# Designing a minibinder for a ParB-like nuclease domain

The target is a ParB-like nuclease domain-containing protein from Nitrobacteraceae.

Target sequence: MITVADIQKDLPDWPAGVIEPWLIEFANDPGMGWPPPEPYGNHRWGRLLGQRPISWWRDVTWTLEKTDCGIDGLTPKAKADVMDIRKEMEGGKPDPTTKRRWDNLFRYVLNDGSFPVSPVVMRRPEGLSPIDGTHRLAVLSGLRLLPEAAFAAKKLAKPSNEQDVWMGKHKDRELPCAP

Starting minibinder: MKRRSIRKYLRRIIVGEDNKEVVRSLLRFILRQLSYLAEIPDEDEDEEDNEILRELIEVVEEELRLLDEDEE

The two are predicted to dock like this:
Amino acid sequence: MITVADIQKDLPDWPAGVIEPWLIEFANDPGMGWPPPEPYGNHRWGRLLGQRPISWWRDVTWTLEKTDCGIDGLTPKAKADVMDIRKEMEGGKPDPTTKRRWDNLFRYVLNDGSFPVSPVVMRRPEGLSPIDGTHRLAVLSGLRLLPEAAFAAKKLAKPSNEQDVWMGKHKDRELPCAP
Amino acid sequence: MKRRSIRKYLRRIIVGEDNKEVVRSLLRFILRQLSYLAEIPDEDEDEEDNEILRELIEVVEEELRLLDEDEE
């Protein structure tokens, strides 16, 4: 079983809060493992790591930041992905496990006003780009559609667009391929 | 919250959208979110609070019904 500590041998300055939600599940998938093969070729790690080698990622610094996560501030691709998730939840028939996870996330953000796990993101010229956390952003965008009075009726506050995220910045201001 | 204010709120959300399928999808999404909110138990819930959510849901359902009738 690959642990956060195992990954930190290759990414020593990376917080557990970035590694755990993004990399651990994939590292423990059959056929994946850690470290990723380099060069990636057609290996799934290549897409997941935006075609950048581990040495490149070693130069990324992560900061937990309160950031505007509103849908209008996302990159066009991320906004489209959020809208696809919202449309699927309304018009599609997701399997029961997927629906249960969505509902639990929705209820968590509704009650707490914040994400249970901070998204992993980078700032692109065209907007905020989630590496991990698109479903959390979709849930927030849905809650933001409701009027203040709806939340007040349940003695809750409307969740803010300002949310804690893990913001990544490469030392040379370079970016990976968009997810 | 009065029905007039609720309809004004909904119009602001859908302003500039002339595709009925997009409007229907958005209204159904809003209705689902309101239903999740209404399912939350509230030990201190009073009659006025229940009325606010009920009216929101009813207005959204009415708008969906009117949208469907225009198609027929």

All structures and binding effects here are model predictions, so experiments might show something different.

## 1. What happens to binding if we go with Phe29→Met + Leu37→Lys?

It is predicted to get much weaker. In the starting design, our reference, Phe29 lies against the target's Arg86, Glu90, Trp102, Gly142 and Leu145, while Leu37 meets its Leu110, Ala150 and Lys154. The variant has no reliable bound position. Putting a charge beside Leu110 could be costly, but this pair cannot separate the two effects.

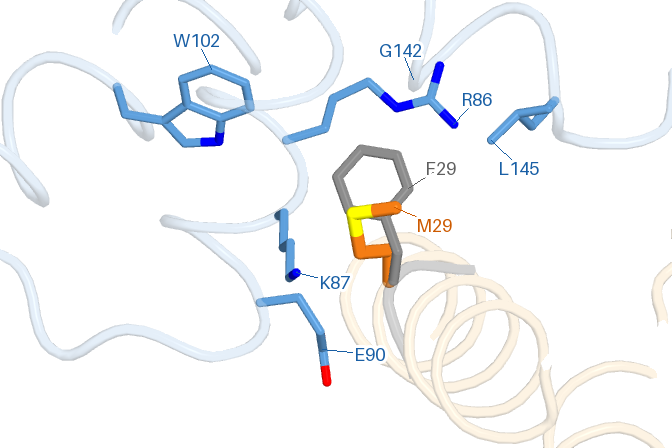
Phe29→Met overlaid on the earlier design's pose, with the old side chain gray, the new one orange, and target residues including Arg86, Glu90 and Trp102 blue. Only one of the repeated predictions is pictured each time, with dashes for its possible hydrogen bonds; some don't hold up in repeat predictions, and the text doesn't count them.

## 2. With Leu26→Phe + Glu45→Leu, would the binder hold on more firmly?

No, less firmly, according to the prediction. Phe26 touches the target's Leu145 just as leucine did. In a binder loop, Leu45 reaches the target's Ala153, Lys154 and Lys155, where glutamate had no lasting contact. However, the binder's Leu53 loses its hold on target Ala150, Ala153 and Lys154, so the new packing may come at the expense of better packing.

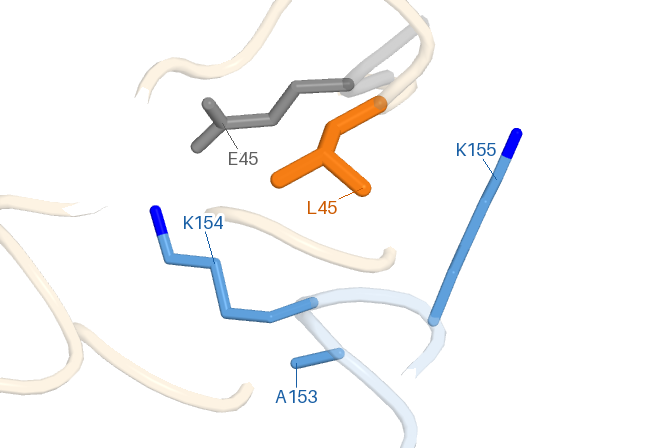
Glu45→Leu with the target's Ala153, Lys154 and Lys155.

## 3. How does Leu37→His + Leu53→Gln change affinity for the target?

It probably lowers it sharply. Both leucines rest on the target's Ala150 and Lys154, with Leu37 also reaching Leu110 and Leu53 reaching Ala153. With them replaced, the model cannot place the binder with confidence. Polar groups plausibly suit this surface poorly, since they give up water and find few partners in return.

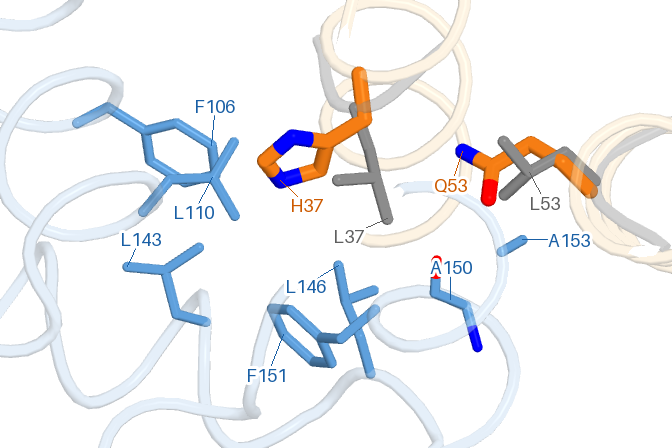
Leu37→His + Leu53→Gln overlaid on the earlier design's pose, near the target's Leu110, Ala150 and Ala153.

## 4. Could Leu34→Trp give the binder a tighter hold?

No, a looser hold is predicted. Leu34, on the binder's second helix, sits against the target's Leu146, which tryptophan only grazes. The broad, rigid ring seems a poorer fit than leucine. New contacts elsewhere, from binder Met1 to target Pro147 and binder Arg32 to the target's Met89 backbone, apparently do not compensate.

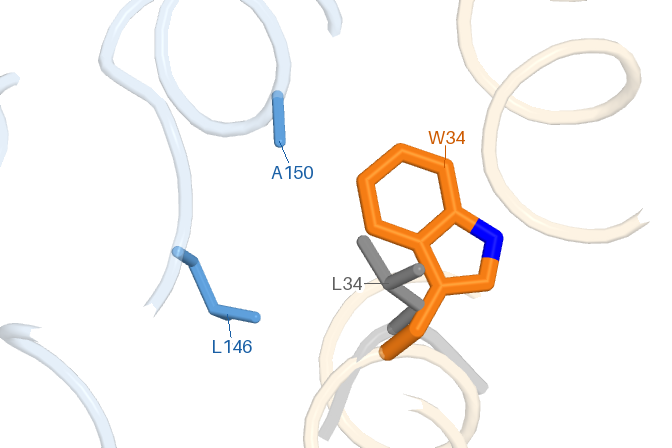
Leu34→Trp with the target's Leu146 and Ala150.

## 5. What happens to binding with Leu34→Arg + Leu56→Tyr?

Predicted binding gets far weaker. Leu34 covers the target's Leu146, and Leu56, on the binder's third helix, covers its Pro147 and Ala150. No trustworthy arrangement emerges for the variant. A charge against leucine or a bulky ring against proline and alanine could each be responsible.

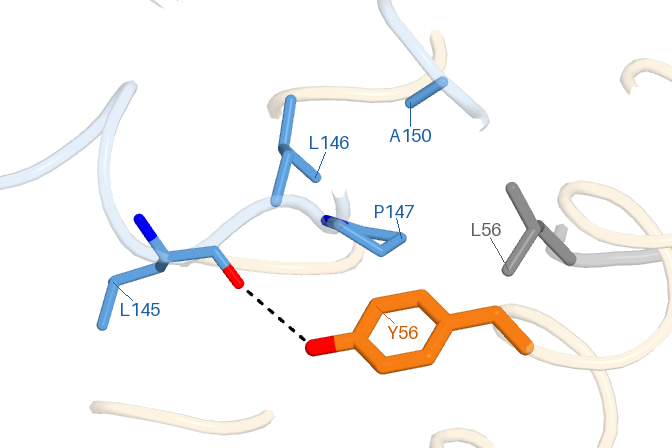
Leu56→Tyr with the target's Leu145, Leu146, Pro147 and Ala150.

## 6. Would Tyr9→Met make the binder hold on more firmly?

No, the modelled hold is less firm. From the binder's first helix, Tyr9 lies across the target's Leu145, Leu146 and Pro147 and hydrogen-bonds to the Leu145 backbone. Methionine keeps only the contact with Pro147. It has neither a flat ring nor a hydrogen bond donor in its side chain, which likely explains the loss.

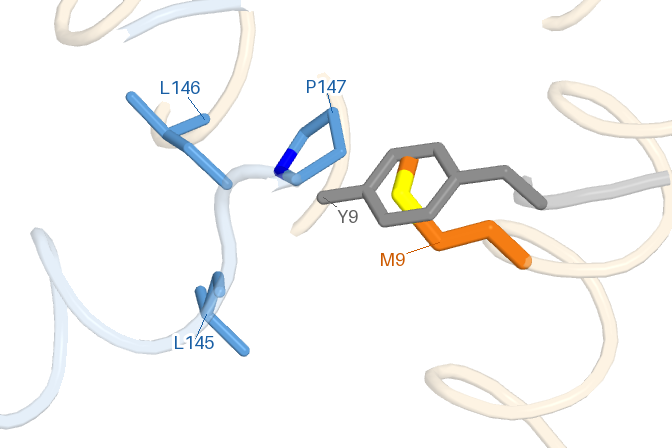
Tyr9→Met with the target's Leu145, Leu146 and Pro147.

## 7. How does Glu45→Phe change affinity?

It probably leaves it about unchanged. Neither glutamate nor phenylalanine settles against the target from this loop position, and a hydrophobic ring offers little unless it is buried. The binder's Arg28 gains a salt bridge to target Glu90, and its Arg32 bonds to the target's Met89 backbone, without evident benefit. The starting design remains the reference.

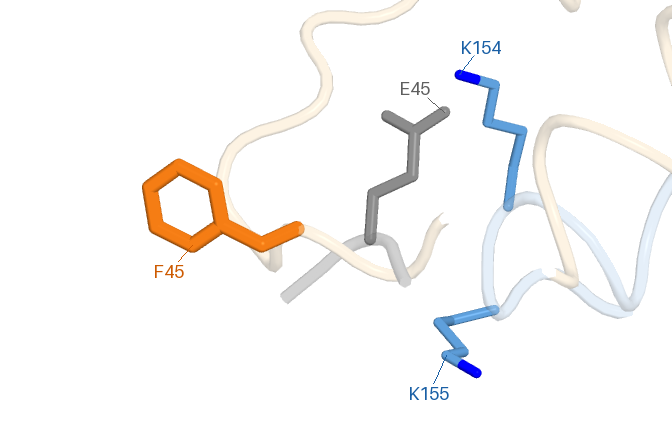
Glu45→Phe with the target's Lys154 and Lys155.

## 8. Could Glu45→Gln + Leu56→Met tighten the hold?

Yes, a tighter hold is predicted. Unlike glutamate, Gln45 engages the target, hydrogen-bonding to the Ala153 backbone and to Lys154. Met56 keeps leucine's contacts with target Pro147 and Ala150 and extends to Ala149, while the binder's Met1 now touches Pro147. An amide can donate a hydrogen bond to backbone, and flexible methionine can follow a shallow surface, so either may help. Both mutations enter the reference.

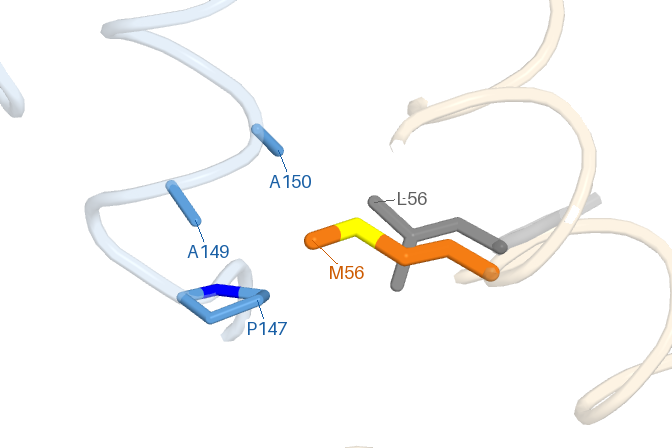
Leu56→Met with the target's Pro147, Ala149 and Ala150.

## 9. What happens if we go with Tyr36→Trp + Leu37→Phe?

Binding is expected to weaken. In the current reference, Tyr36 leans on the target's Phe106 and hydrogen-bonds to its Arg107. Tryptophan gives these up and merely brushes Asp103. Phe37 keeps leucine's partners and adds target Leu146 and Phe151, but the binder's Met1 leaves Pro147. The loss at position 36 may outweigh the extra packing, or the larger rings may simply fit less well.

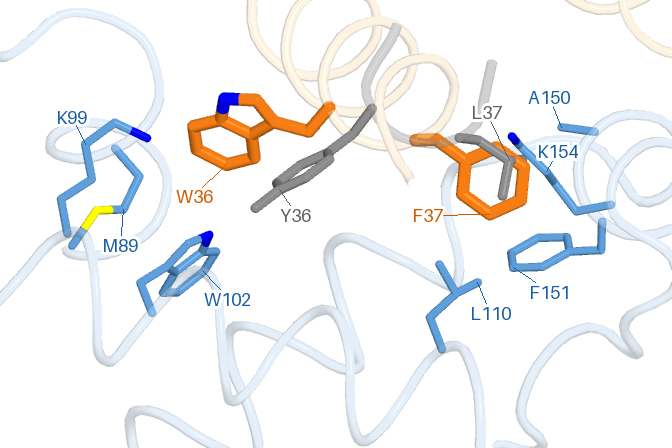
Tyr36→Trp + Leu37→Phe with target residues including Trp102, Leu110, Phe151 and Lys154.

## 10. With Phe29→Met, would the binder grip more firmly?

Yes, more firmly, the model predicts. Methionine still touches the target's Arg86, Glu90 and Gly142, though it loses Trp102 and Leu145. Nearby, binder Ile30 gains target Leu146 and binder Arg32 forms a salt bridge with Glu90, while binder Arg28 and Asp49 lose contacts with Glu90 and Lys155, respectively. The slimmer side chain may let the helix seat better.

Met29 joins the reference. The result also points to Leu37→Lys as the likelier problem in design 1, although the surrounding sequence differs.

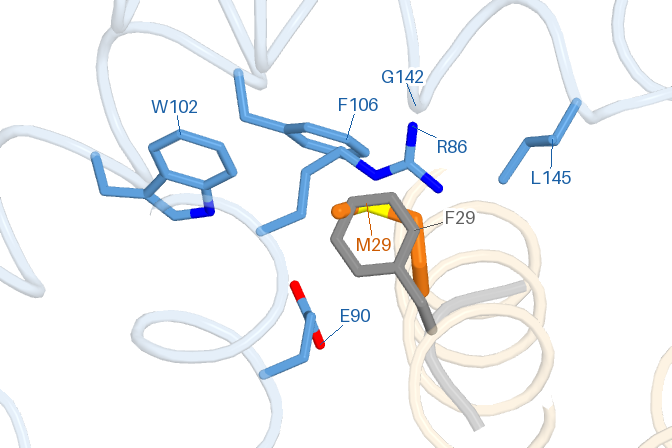
Phe29→Met with the target's Arg86, Glu90, Trp102, Gly142 and Leu145.

## 11. How does Leu26→Ala change affinity?

It probably lowers it a great deal. Leu26 presses against the target's Leu145, whereas alanine scarcely reaches Leu145 or Arg86, and the binder adopts a different pose. That suggests the bulk of Leu26 helps position the second helix on the target.

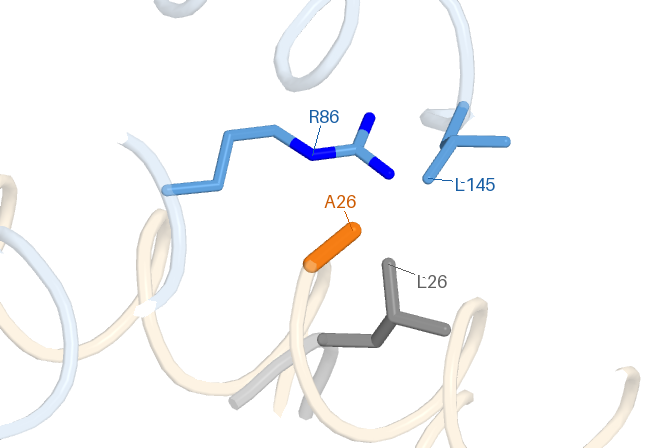
Leu26→Ala with the target's Arg86 and Leu145.

## 12. Could Tyr9→Met + Ile13→Met give a tighter hold?

No, the computed hold is looser. Tyr9 now hydrogen-bonds to the backbone of both Leu145 and Leu146 on the target, and methionine again retains only the packing on Pro147. Met13 touches target Leu145 much as isoleucine did. Given design 6, position 9 is the likelier source of the loss.

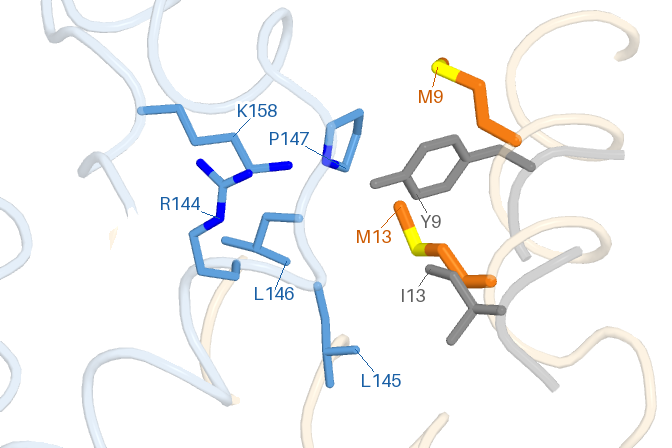
Tyr9→Met + Ile13→Met with target residues including Leu145, Leu146 and Pro147.

## 13. What happens to binding with Tyr9→Pro + Ile30→Trp?

It gets much weaker in the prediction. Proline keeps none of tyrosine's target contacts and may also disturb the first helix. Ile30 touches the target's Leu145 and Leu146, but Trp30 meets only Leu146. The binder's Ile13 also leaves Leu145, though its Leu10 picks up Pro147. Uncovering Leu145 from several sides plausibly accounts for much of the drop.

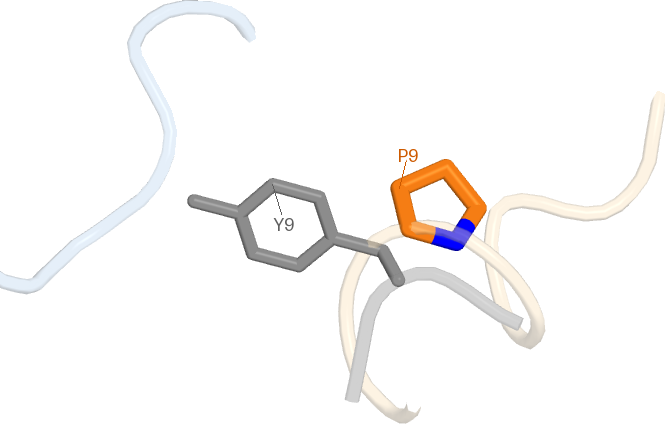
Tyr9→Pro with the old binder overlaid on the new pose and no target residue near enough to draw.

## 14. Would Tyr9→Ile hold the target more firmly?

No, it is predicted to hold far less firmly. Like methionine, isoleucine touches the target's Pro147 but loses the packing and backbone hydrogen bonds at Leu145 and Leu146. Here the binder's Ile30 also comes off Leu145, which may explain the steeper fall. Hydrophobicity alone appears insufficient at position 9.

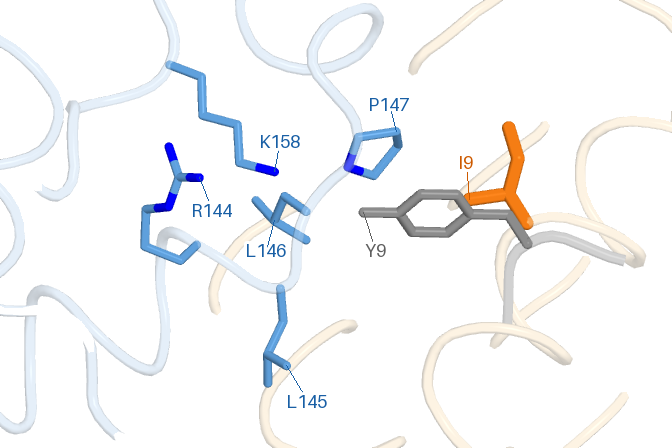
Tyr9→Ile with target residues including Leu145, Leu146 and Pro147.

## 15. How does Tyr9→Gln + Ala38→Trp change affinity?

It probably lowers it. Glutamine can donate hydrogen bonds, yet it makes none of tyrosine's and only skims the target's Pro147, so shape seems to matter too. Trp38, like alanine, hardly meets the target's Lys154. The binder's Gln45 also loses its contacts with target Ala153 and Lys154.

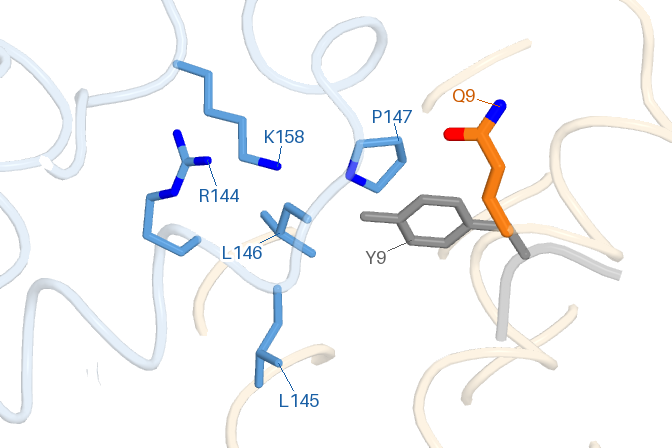
Tyr9→Gln with target residues including Leu145, Leu146 and Pro147.

## 16. Could Asp49→Asn give the binder a tighter hold?

No, the predicted hold stays similar. Both side chains rest on the target's Ala153, a contact that needs no charge. The salt bridge to target Lys155 passes from binder Asp42 to Asp44, and Gln45 loses its hydrogen bonds, suggesting that these loop interactions are exchangeable or minor. The reference keeps Asp49.

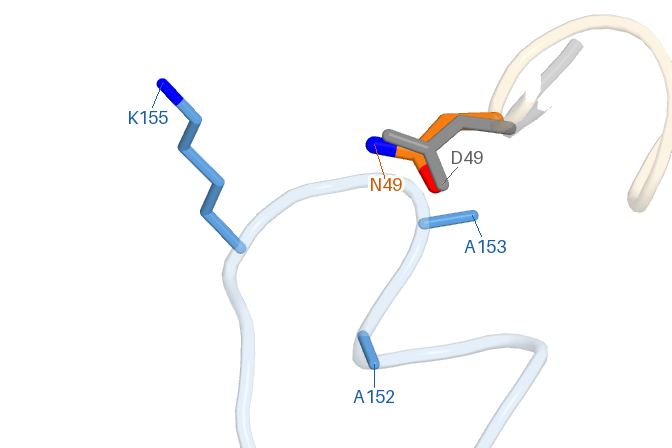
Asp49→Asn with the target's Ala152, Ala153 and Lys155.

## 17. What happens if we go with Met1→Gln?

Predicted binding becomes far weaker. At the binder's N-terminus, Met1 lies on the target's Pro147 and Ala149, while glutamine finds no stable contact. The pose shifts, and binder Met29 and Arg32 both lose target Glu90. This nonpolar contact may help steady the whole arrangement, although it does not fully explain so large an effect.

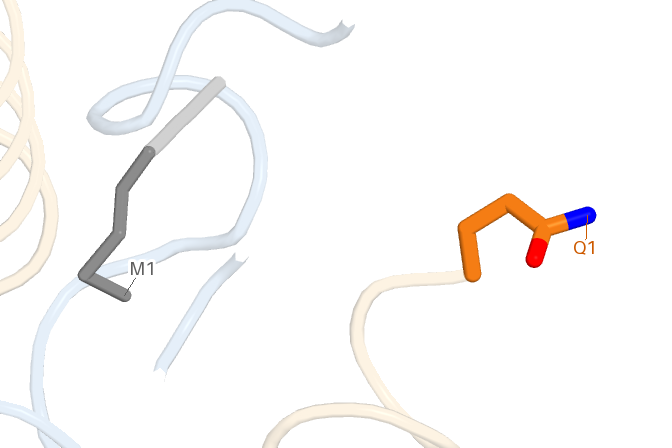
Met1→Gln with the old binder overlaid on the new pose and no target residue near enough to draw.

## 18. With Tyr9→His + Leu37→Ile, would the binder hold on more firmly?

Yes, a firmer hold is predicted. Histidine keeps the hydrogen bond to the target's Leu145 backbone and the packing on Pro147, while giving up tyrosine's other contacts. Like tyrosine, it offers a flat ring with a hydrogen bond donor. Ile37 retains target Leu110 and Lys154 but leaves Ala150, and the binder's Gln33 gains a hydrogen bond to the target's Leu143 backbone. A better-seated second helix could explain the gain, though neither mutation can be credited alone. Both are kept.

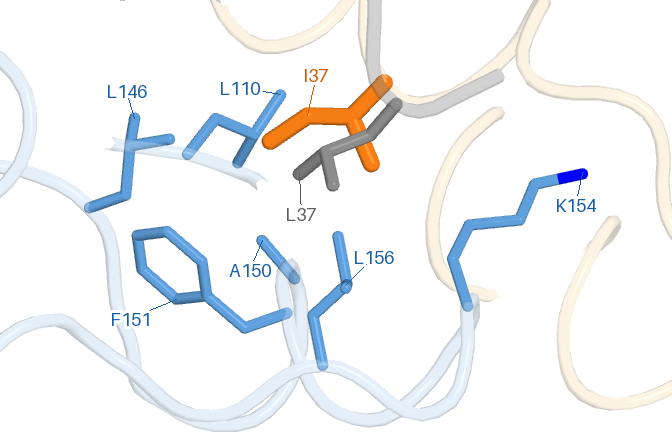
Leu37→Ile with target residues including Leu110, Ala150 and Lys154.

## What this target wants from a binder

The best design carries Tyr9→His + Phe29→Met + Leu37→Ile + Glu45→Gln + Leu56→Met. It is predicted to bind far better than the starting design, with a confidently modelled interface.

Final minibinder: MKRRSIRKHLRRIIVGEDNKEVVRSLLRMILRQLSYIAEIPDEDQDEEDNEILREMIEVVEEELRLLDEDEE

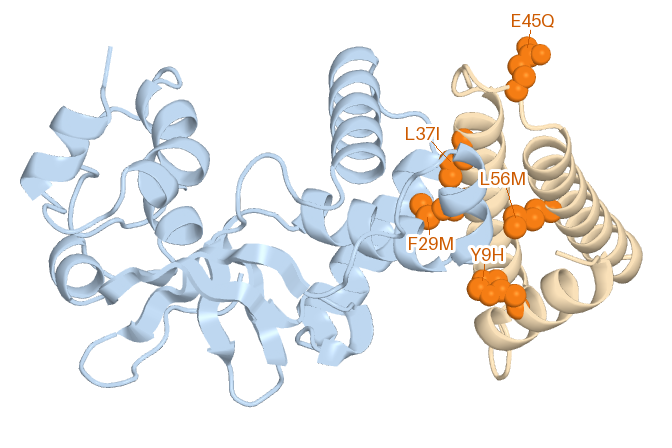
The final complex, with the target pale blue, the binder pale orange, and side chains that differ from the start as orange spheres.

The predictions favor nonpolar cover over the target's Leu145, Leu146, Pro147, Ala149 and Ala150, supplied by the binder's Met1, Ile13, Ile30, Leu34 and Met56, with leucine retained at 26. At binder position 9, they favor a ring that can hydrogen-bond to the target's Leu145 backbone, either tyrosine or histidine.

Toward the target's Leu110, Ala153 and Lys154, the preferred side chains are medium-sized and aliphatic: leucine or isoleucine at 37 and leucine at 53. Beside the target's Arg86 and Glu90, methionine is favored over phenylalanine at 29. In the final model, binder Arg32 pairs with Glu90, Gln33 bonds to the target's Gly142 and Leu143 backbone, and Tyr36 covers its Phe106. Positions 45 and 49 look more forgiving, and Gln45 has no steady contact in that model.

The predictions argue against shrinking Leu26, making Met1 polar, or removing the ring at 9. Designs with charged or polar residues at 34, 37 or 53 also fare badly, though each carries a second mutation. Extra bulk is no shortcut either: no design that introduces tryptophan improves predicted binding.